Side-chain changes in a minibinder against a Pantoea antirestriction protein

The starting design is a helical minibinder of 65 residues, modelled against an antirestriction protein from Pantoea. All structures and binding effects described here are computed predictions, and none has been measured.

Target sequence: MQEMNQARFAEGDARMSFLPMLFSSDFLRSEVNVYHYAERFLEGYKGGFWEFVQLPNGGGFMQPPGKEYRFQNPENWTDMIVSAEAAGIILTALVLNHRSWMHSHHDQEELCAHFCERYEQLMVYADTHTEGGAVFRALD

Starting binder sequence: QKFFEKYPNSVFAYVYKKMYKYFEEKGQLDKFIEIIKSADDADELLDYLEEELGFDEKDLLKLIQ

A model of the two together, with the target as the first chain:
Amino acid sequence: MQEMNQARFAEGDARMSFLPMLFSSDFLRSEVNVYHYAERFLEGYKGGFWEFVQLPNGGGFMQPPGKEYRFQNPENWTDMIVSAEAAGIILTALVLNHRSWMHSHHDQEELCAHFCERYEQLMVYADTHTEGGAVFRALD
Amino acid sequence: QKFFEKYPNSVFAYVYKKMYKYFEEKGQLDKFIEIIKSADDADELLDYLEEELGFDEKDLLKLIQ
């Protein structure tokens, strides 16, 4: 029963529809930004094949390859080791938040609302996650 | 671009292939290639595509379908 409400990797054709679902028309810029944040914040990150994770409550996140990463952001004094899943949640949330502000600034209210909704859906998932505390600290 | 070598399975790489065919069909391939060579990142690339070729987010969504 819990498996029906769990996050699931997008496979096959679902991978091509995932990013438009998550980032709307802004999906190419957003995908690139997620990869850039990974390069900036994940120690030793070398790229690779990312999974697209669909959430039971709607929305999703991008998850980097591997098992764990050291996430470092000196600007908010964050330096911790998290699973690849938690890293993905953090990086996706950073992009959703950052670009929602950009959309608001450019009077793209529909895009802004979309990104805010996806951010809230992701935070709901993070709140139930065993690493939720780490996620919320990284985003603070 | 080094991005496509690092992320060959990305949605961006897939969409790039679709854009190449799209602009080739419209007879605008030379301009598309010029934009690719002149853009330093994805934001510039997409901005130039809209400014120079009129290719916007609606066109992007249509290609991914």

The binder's second helix sets V11, F12 and V15 against a largely hydrophobic surface that includes the target's L19, F27, L28 and V32, while the backbone of V11 and F12 hydrogen-bonds to target E31. In the preceding loop, binder Y7 lies against target Y35. The fourth helix brings the acidic D43 and D47 to target R29, and the fifth covers target residues including P20, S25 and F27.

Trial 1 makes the change V11I in the binder's second helix. The valine touches target L19, F27 and F52. In summary, the prediction is a neutral change, and the starting design is kept. Isoleucine preserves these contacts and reaches target M16 with its extra carbon, but this brings no clear benefit here.

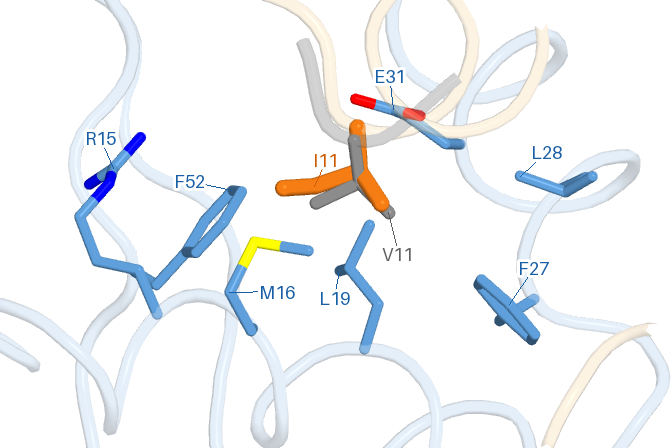
V11I near target M16, L19, F27 and F52, with the old side chain in gray, the new one in orange and target residues in blue. Dashes in these pictures mark polar contacts in a single prediction; only those that persist from model to model count as bonds in the text.

Trial 2 tests F12K at the next position, where the phenylalanine ring rests on target L28 and V32. If F12K is engineered into this binder, the target is predicted to find it a far looser partner, so F12 stays. The variant cannot be placed reliably on the target. A plausible reason is the cost of burying a charged amine against hydrophobic side chains.

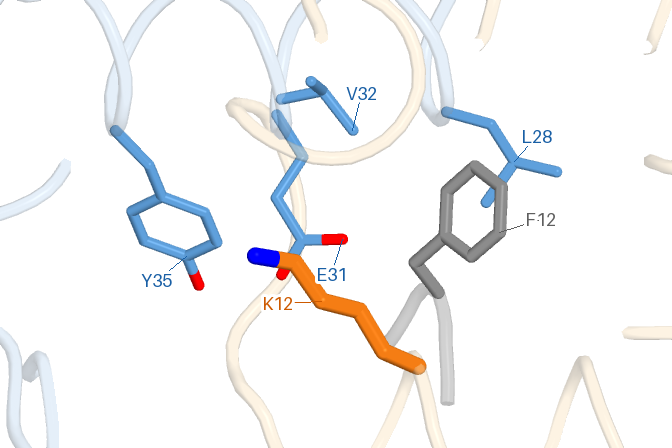
F12K, laid onto the earlier design's pose, with target L28, E31, V32 and Y35.

Trial 3, F12M, replaces the same ring over target L28 and V32 with a flexible, nonpolar chain. By prediction, it likely leaves complex formation about the same, and it is not adopted. Methionine keeps target L28 and the backbone bond to E31 but gives up V32, while binder N9 gains hydrogen bonds to target R15 and W50. An aromatic ring appears dispensable when another sizeable hydrophobic group takes its place.

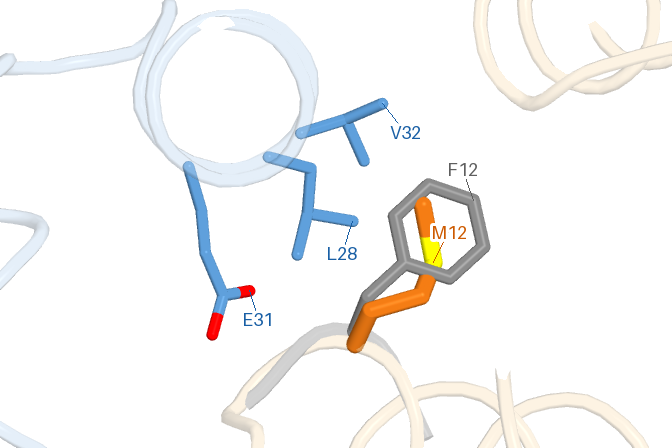
F12M with target L28, E31 and V32.

Trial 4, V15A, trims a second-helix residue that leans on target L28. The computed result is neutral, and V15 remains. Alanine still reaches target L28, which may explain the tolerance. Elsewhere, binder I64 loses touch with target P20, and binder E57 comes near the similarly charged target D26.

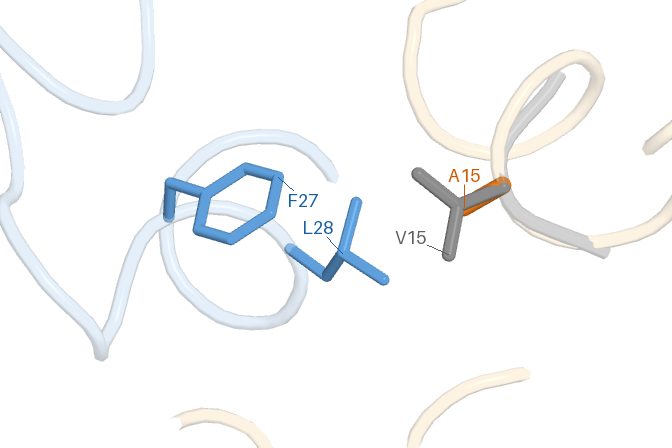
V15A with target F27 and L28.

Trial 5 moves to the fourth helix with D43S. The aspartate lies against target R29 and forms a salt bridge with it. The target is expected to find this variant an essentially unchanged partner, and the starting design stands. Serine hydrogen-bonds to the same arginine, suggesting that this salt bridge offers little more than a neutral polar contact does.

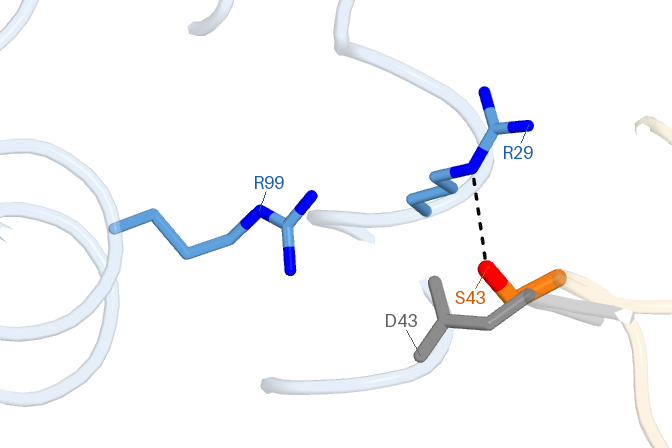
D43S with target R29 and R99.

Trial 6, D43L, exchanges that same salt-bridge partner of target R29 for a hydrophobic residue. The change is predicted to favor complex formation, and the variant becomes the best design so far. Leucine nestles against target R29, V32 and H36. The arginine also gains a salt bridge with binder E50 and a hydrogen bond to the backbone of binder L46. The benefit probably comes from covering more of the target helix while other groups satisfy the arginine's charge.

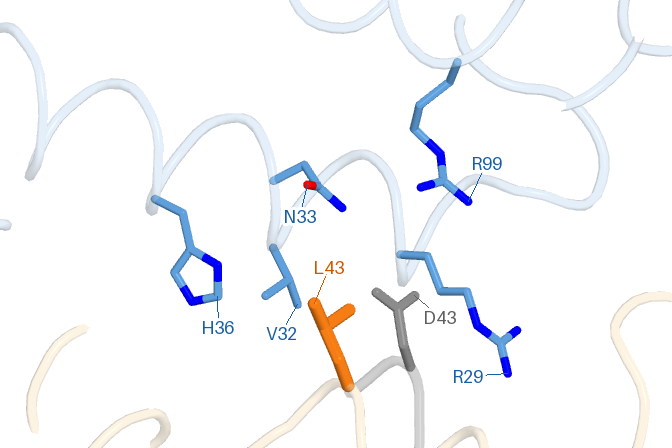
D43L with target R29, V32, N33 and H36.

Trial 7 adds Y7K and S10N to the design carrying D43L. Both loop residues touch target Y35, and Y7 also rests on target Y45 and G47 and hydrogen-bonds to E39 and Y45. The pair amounts to a predicted setback and is dropped. Neither new residue holds a steady contact, binder F3 comes away from target V32 and Y35, and binder V11 loses its backbone bond to target E31. Removing the well-connected tyrosine is a likely cause, although the two changes cannot be separated.

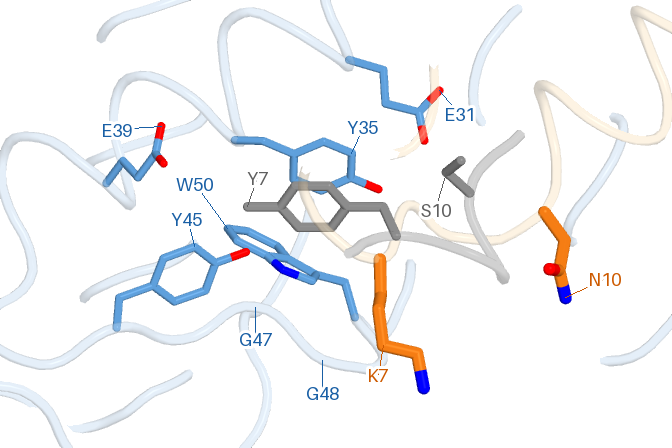
Y7K and S10N with target E31, Y35, E39, Y45 and G47.

Trial 8, F12S, puts a small polar residue where the ring covers target L28 and V32. With this change, the target is expected to find the binder a much looser partner, and F12 is retained. No dependable bound arrangement emerges. Since serine is uncharged, charge alone cannot account for the results at this position. Together, lysine, methionine and serine suggest a need for hydrophobic bulk.

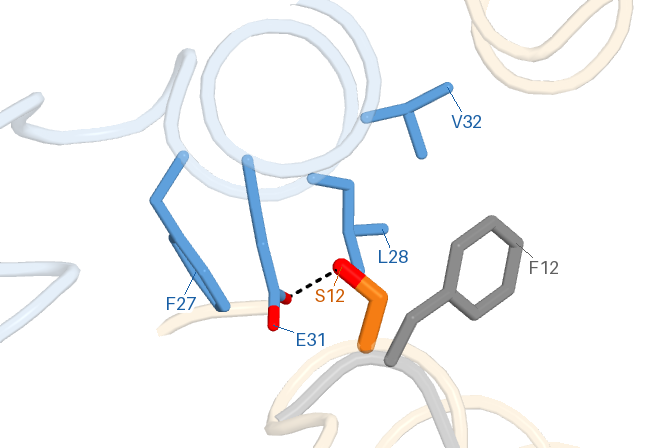
F12S with target F27, L28, E31 and V32.

Trial 9, E57D, shortens an acidic side chain in the fifth helix. In the best design so far, the glutamate touches and hydrogen-bonds to target S25, forms a salt bridge with target R29 and sits near the negative charge of target D26. E57D is predicted to favor complex formation and is carried forward with D43L. Aspartate keeps the same neighbors and the salt bridge, but the hydrogen bond to target S25 disappears, as does that between binder L46 and target R29. These contacts do not explain the gain.

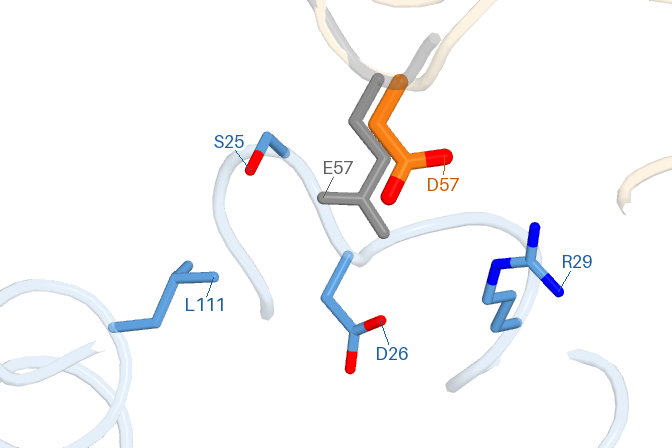
E57D with target S25, D26 and R29.

Trial 10 makes K6S in the first helix, where the lysine forms a salt bridge with target E39 and lies along target K46 and G47. The predicted effect is neutral, so K6 stays. Serine gives up those contacts, and its backbone hydrogen-bonds to that of target G48, perhaps compensating for them.

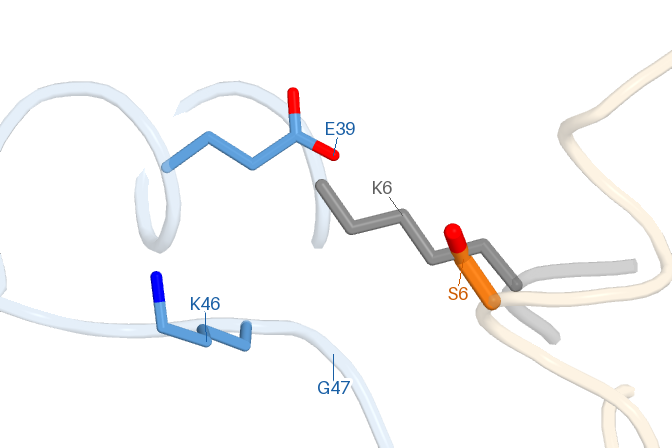
K6S with target E39, K46 and G47.

Trial 11, K6N, replaces the same lysine beside target E39, K46 and G47 with a neutral amide. The target is predicted to find this much the same partner, and the change is not kept. Asparagine makes the same backbone bond to target G48 as serine. Such a bond needs no particular side chain, which may be why the two behave alike.

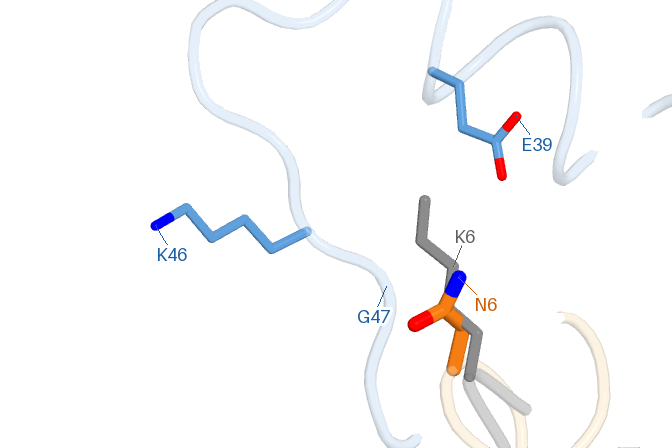
K6N with target E39, K46 and G47.

Trial 12, V15I, enlarges the valine that touches target L28. In the model, this likely leaves complex formation unaffected, and V15 remains. Isoleucine meets the same leucine and finds no further partner. Since alanine, valine and isoleucine fare similarly, size seems to matter little here within that range.

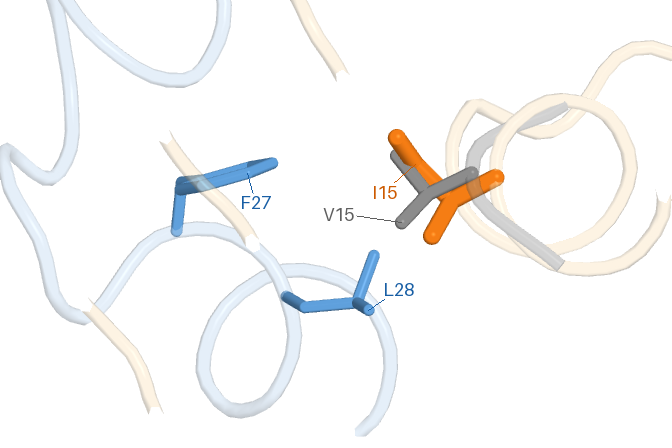
V15I with target F27 and L28.

Trial 13 makes V11I in the design carrying D43L and E57D. The valine still touches target L19, F27 and F52. The prediction is an improvement, giving a new best design so far. Isoleucine adds target M16 and keeps the backbone bond to E31. Fuller packing may help, but the same added contact was neutral in trial 1. Its value seems to depend on the rest of the binder, in a way the local contacts do not reveal.

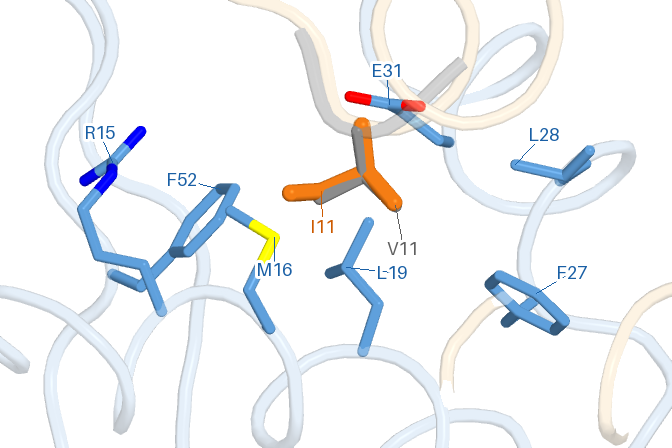
V11I with target M16, L19, F27, E31 and F52.

Trial 14 combines N9E, in the loop against target F49, with A42P, in the fourth helix against target V32. If both are engineered in, the target is predicted to find the binder a tighter partner, and both are carried forward. Each new residue touches the same partner as its predecessor, so the contacts offer no explanation. Proline can stiffen the start of a helix and glutamate alters the loop's charge, but neither change can be credited alone.

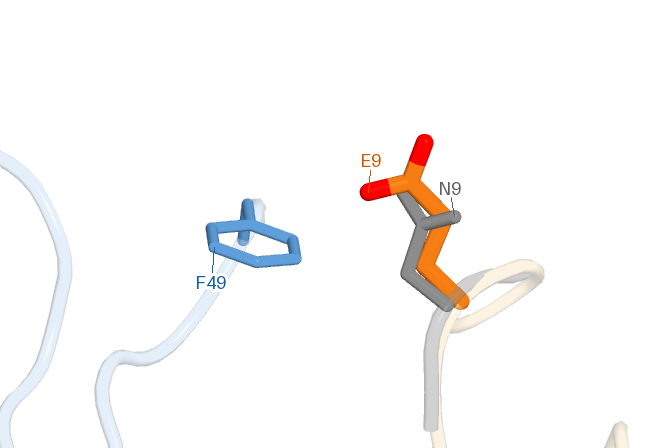
N9E with target F49.

Trial 15 pairs S10T with K18I. The loop serine touches target Y35, while the second-helix lysine has no lasting contact with the target. Together the changes are predicted to strongly disfavor complex formation, and both are discarded. Threonine still meets target Y35, isoleucine finds no steady partner, and binder I64 loses target M16. So modest a shift hardly explains so large an effect. A branched residue might strain the loop, or the new hydrophobic residue might disturb the binder's fold.

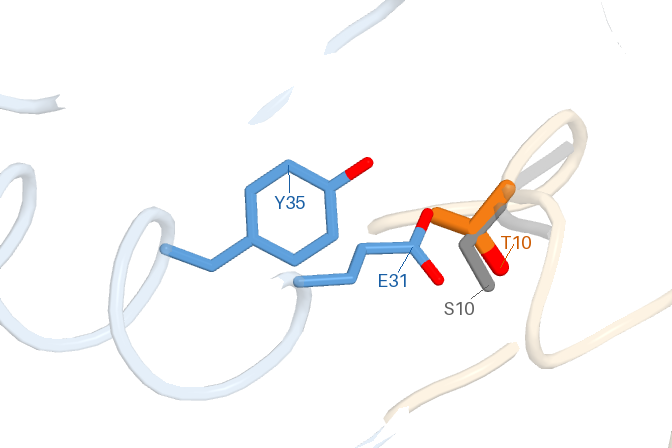
S10T with target E31 and Y35.

Trial 16, D40K, reverses the charge of a binder loop residue that makes no steady contact with the target. In summary, the computed change is neutral, and D40 stays. Lysine does not engage the target either, which probably explains the indifference.

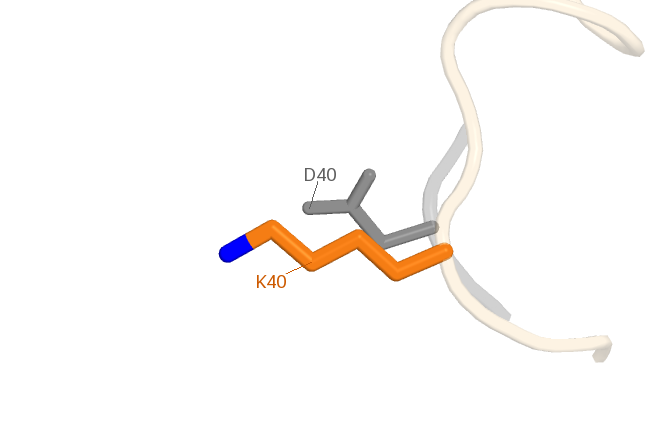
D40K, with no target residue close enough to be drawn.

Trial 17, I64V, shortens a fifth-helix residue that touches target M16, P20 and F27. The target is expected to find this a roughly unchanged partner, and I64 is retained. Valine keeps only target F27, suggesting that reaching M16 and P20 from this position adds little.

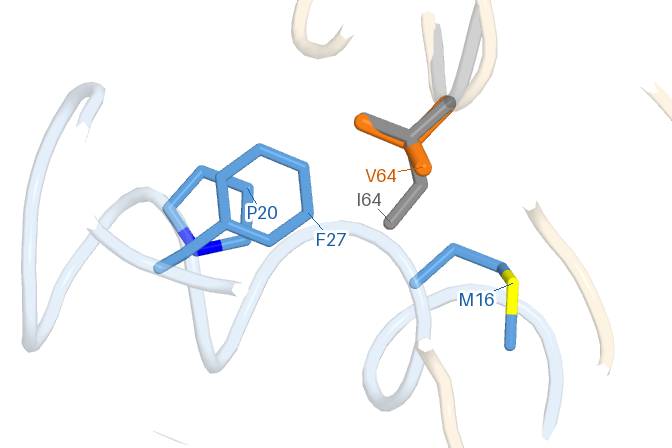
I64V with target M16, P20 and F27.

The best design overall is the one from trial 14, carrying N9E, V11I, A42P, D43L and E57D. It is predicted to be a far better binder than the starting design, and its interface is modelled with confidence.

Final binder sequence: QKFFEKYPESIFAYVYKKMYKYFEEKGQLDKFIEIIKSADDPLELLDYLEEELGFDDKDLLKLIQ

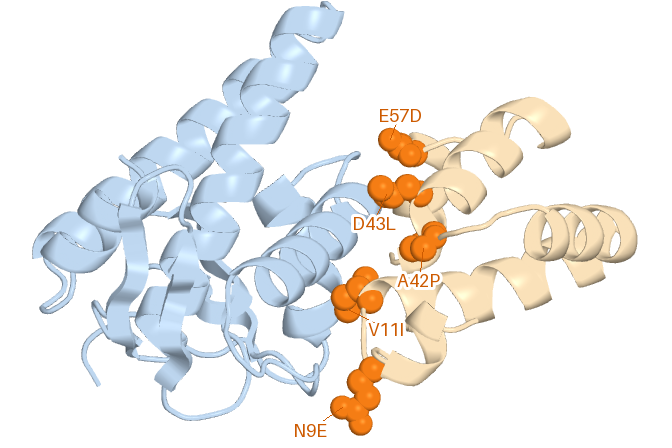
The final complex, with the target in pale blue, the binder in pale orange and the side chains that differ from the start as orange spheres.

For this target, the predictions favor hydrophobic coverage of the surface around its F27, L28 and V32. Binder position 12 needs a large nonpolar residue, with phenylalanine or methionine serving. Leucine at 43 does better against target R29 and V32 than aspartate, while acidic neighbors such as binder D47 pair with the arginine. Aspartate is preferred to glutamate at 57, and with those two changes present, isoleucine is preferred at 11, beside target M16, L19, F27 and F52. Binder E9 and P42 are favored as a pair.

The predictions also favor keeping binder Y7 and S10 against target Y35, and the backbone at 11 and 12 bonded to target E31. They argue against lysine or serine at 12, against Y7K with S10N, and against S10T with K18I. Binder positions 6, 15, 40 and 64 tolerate the substitutions tried and appear to offer the most freedom.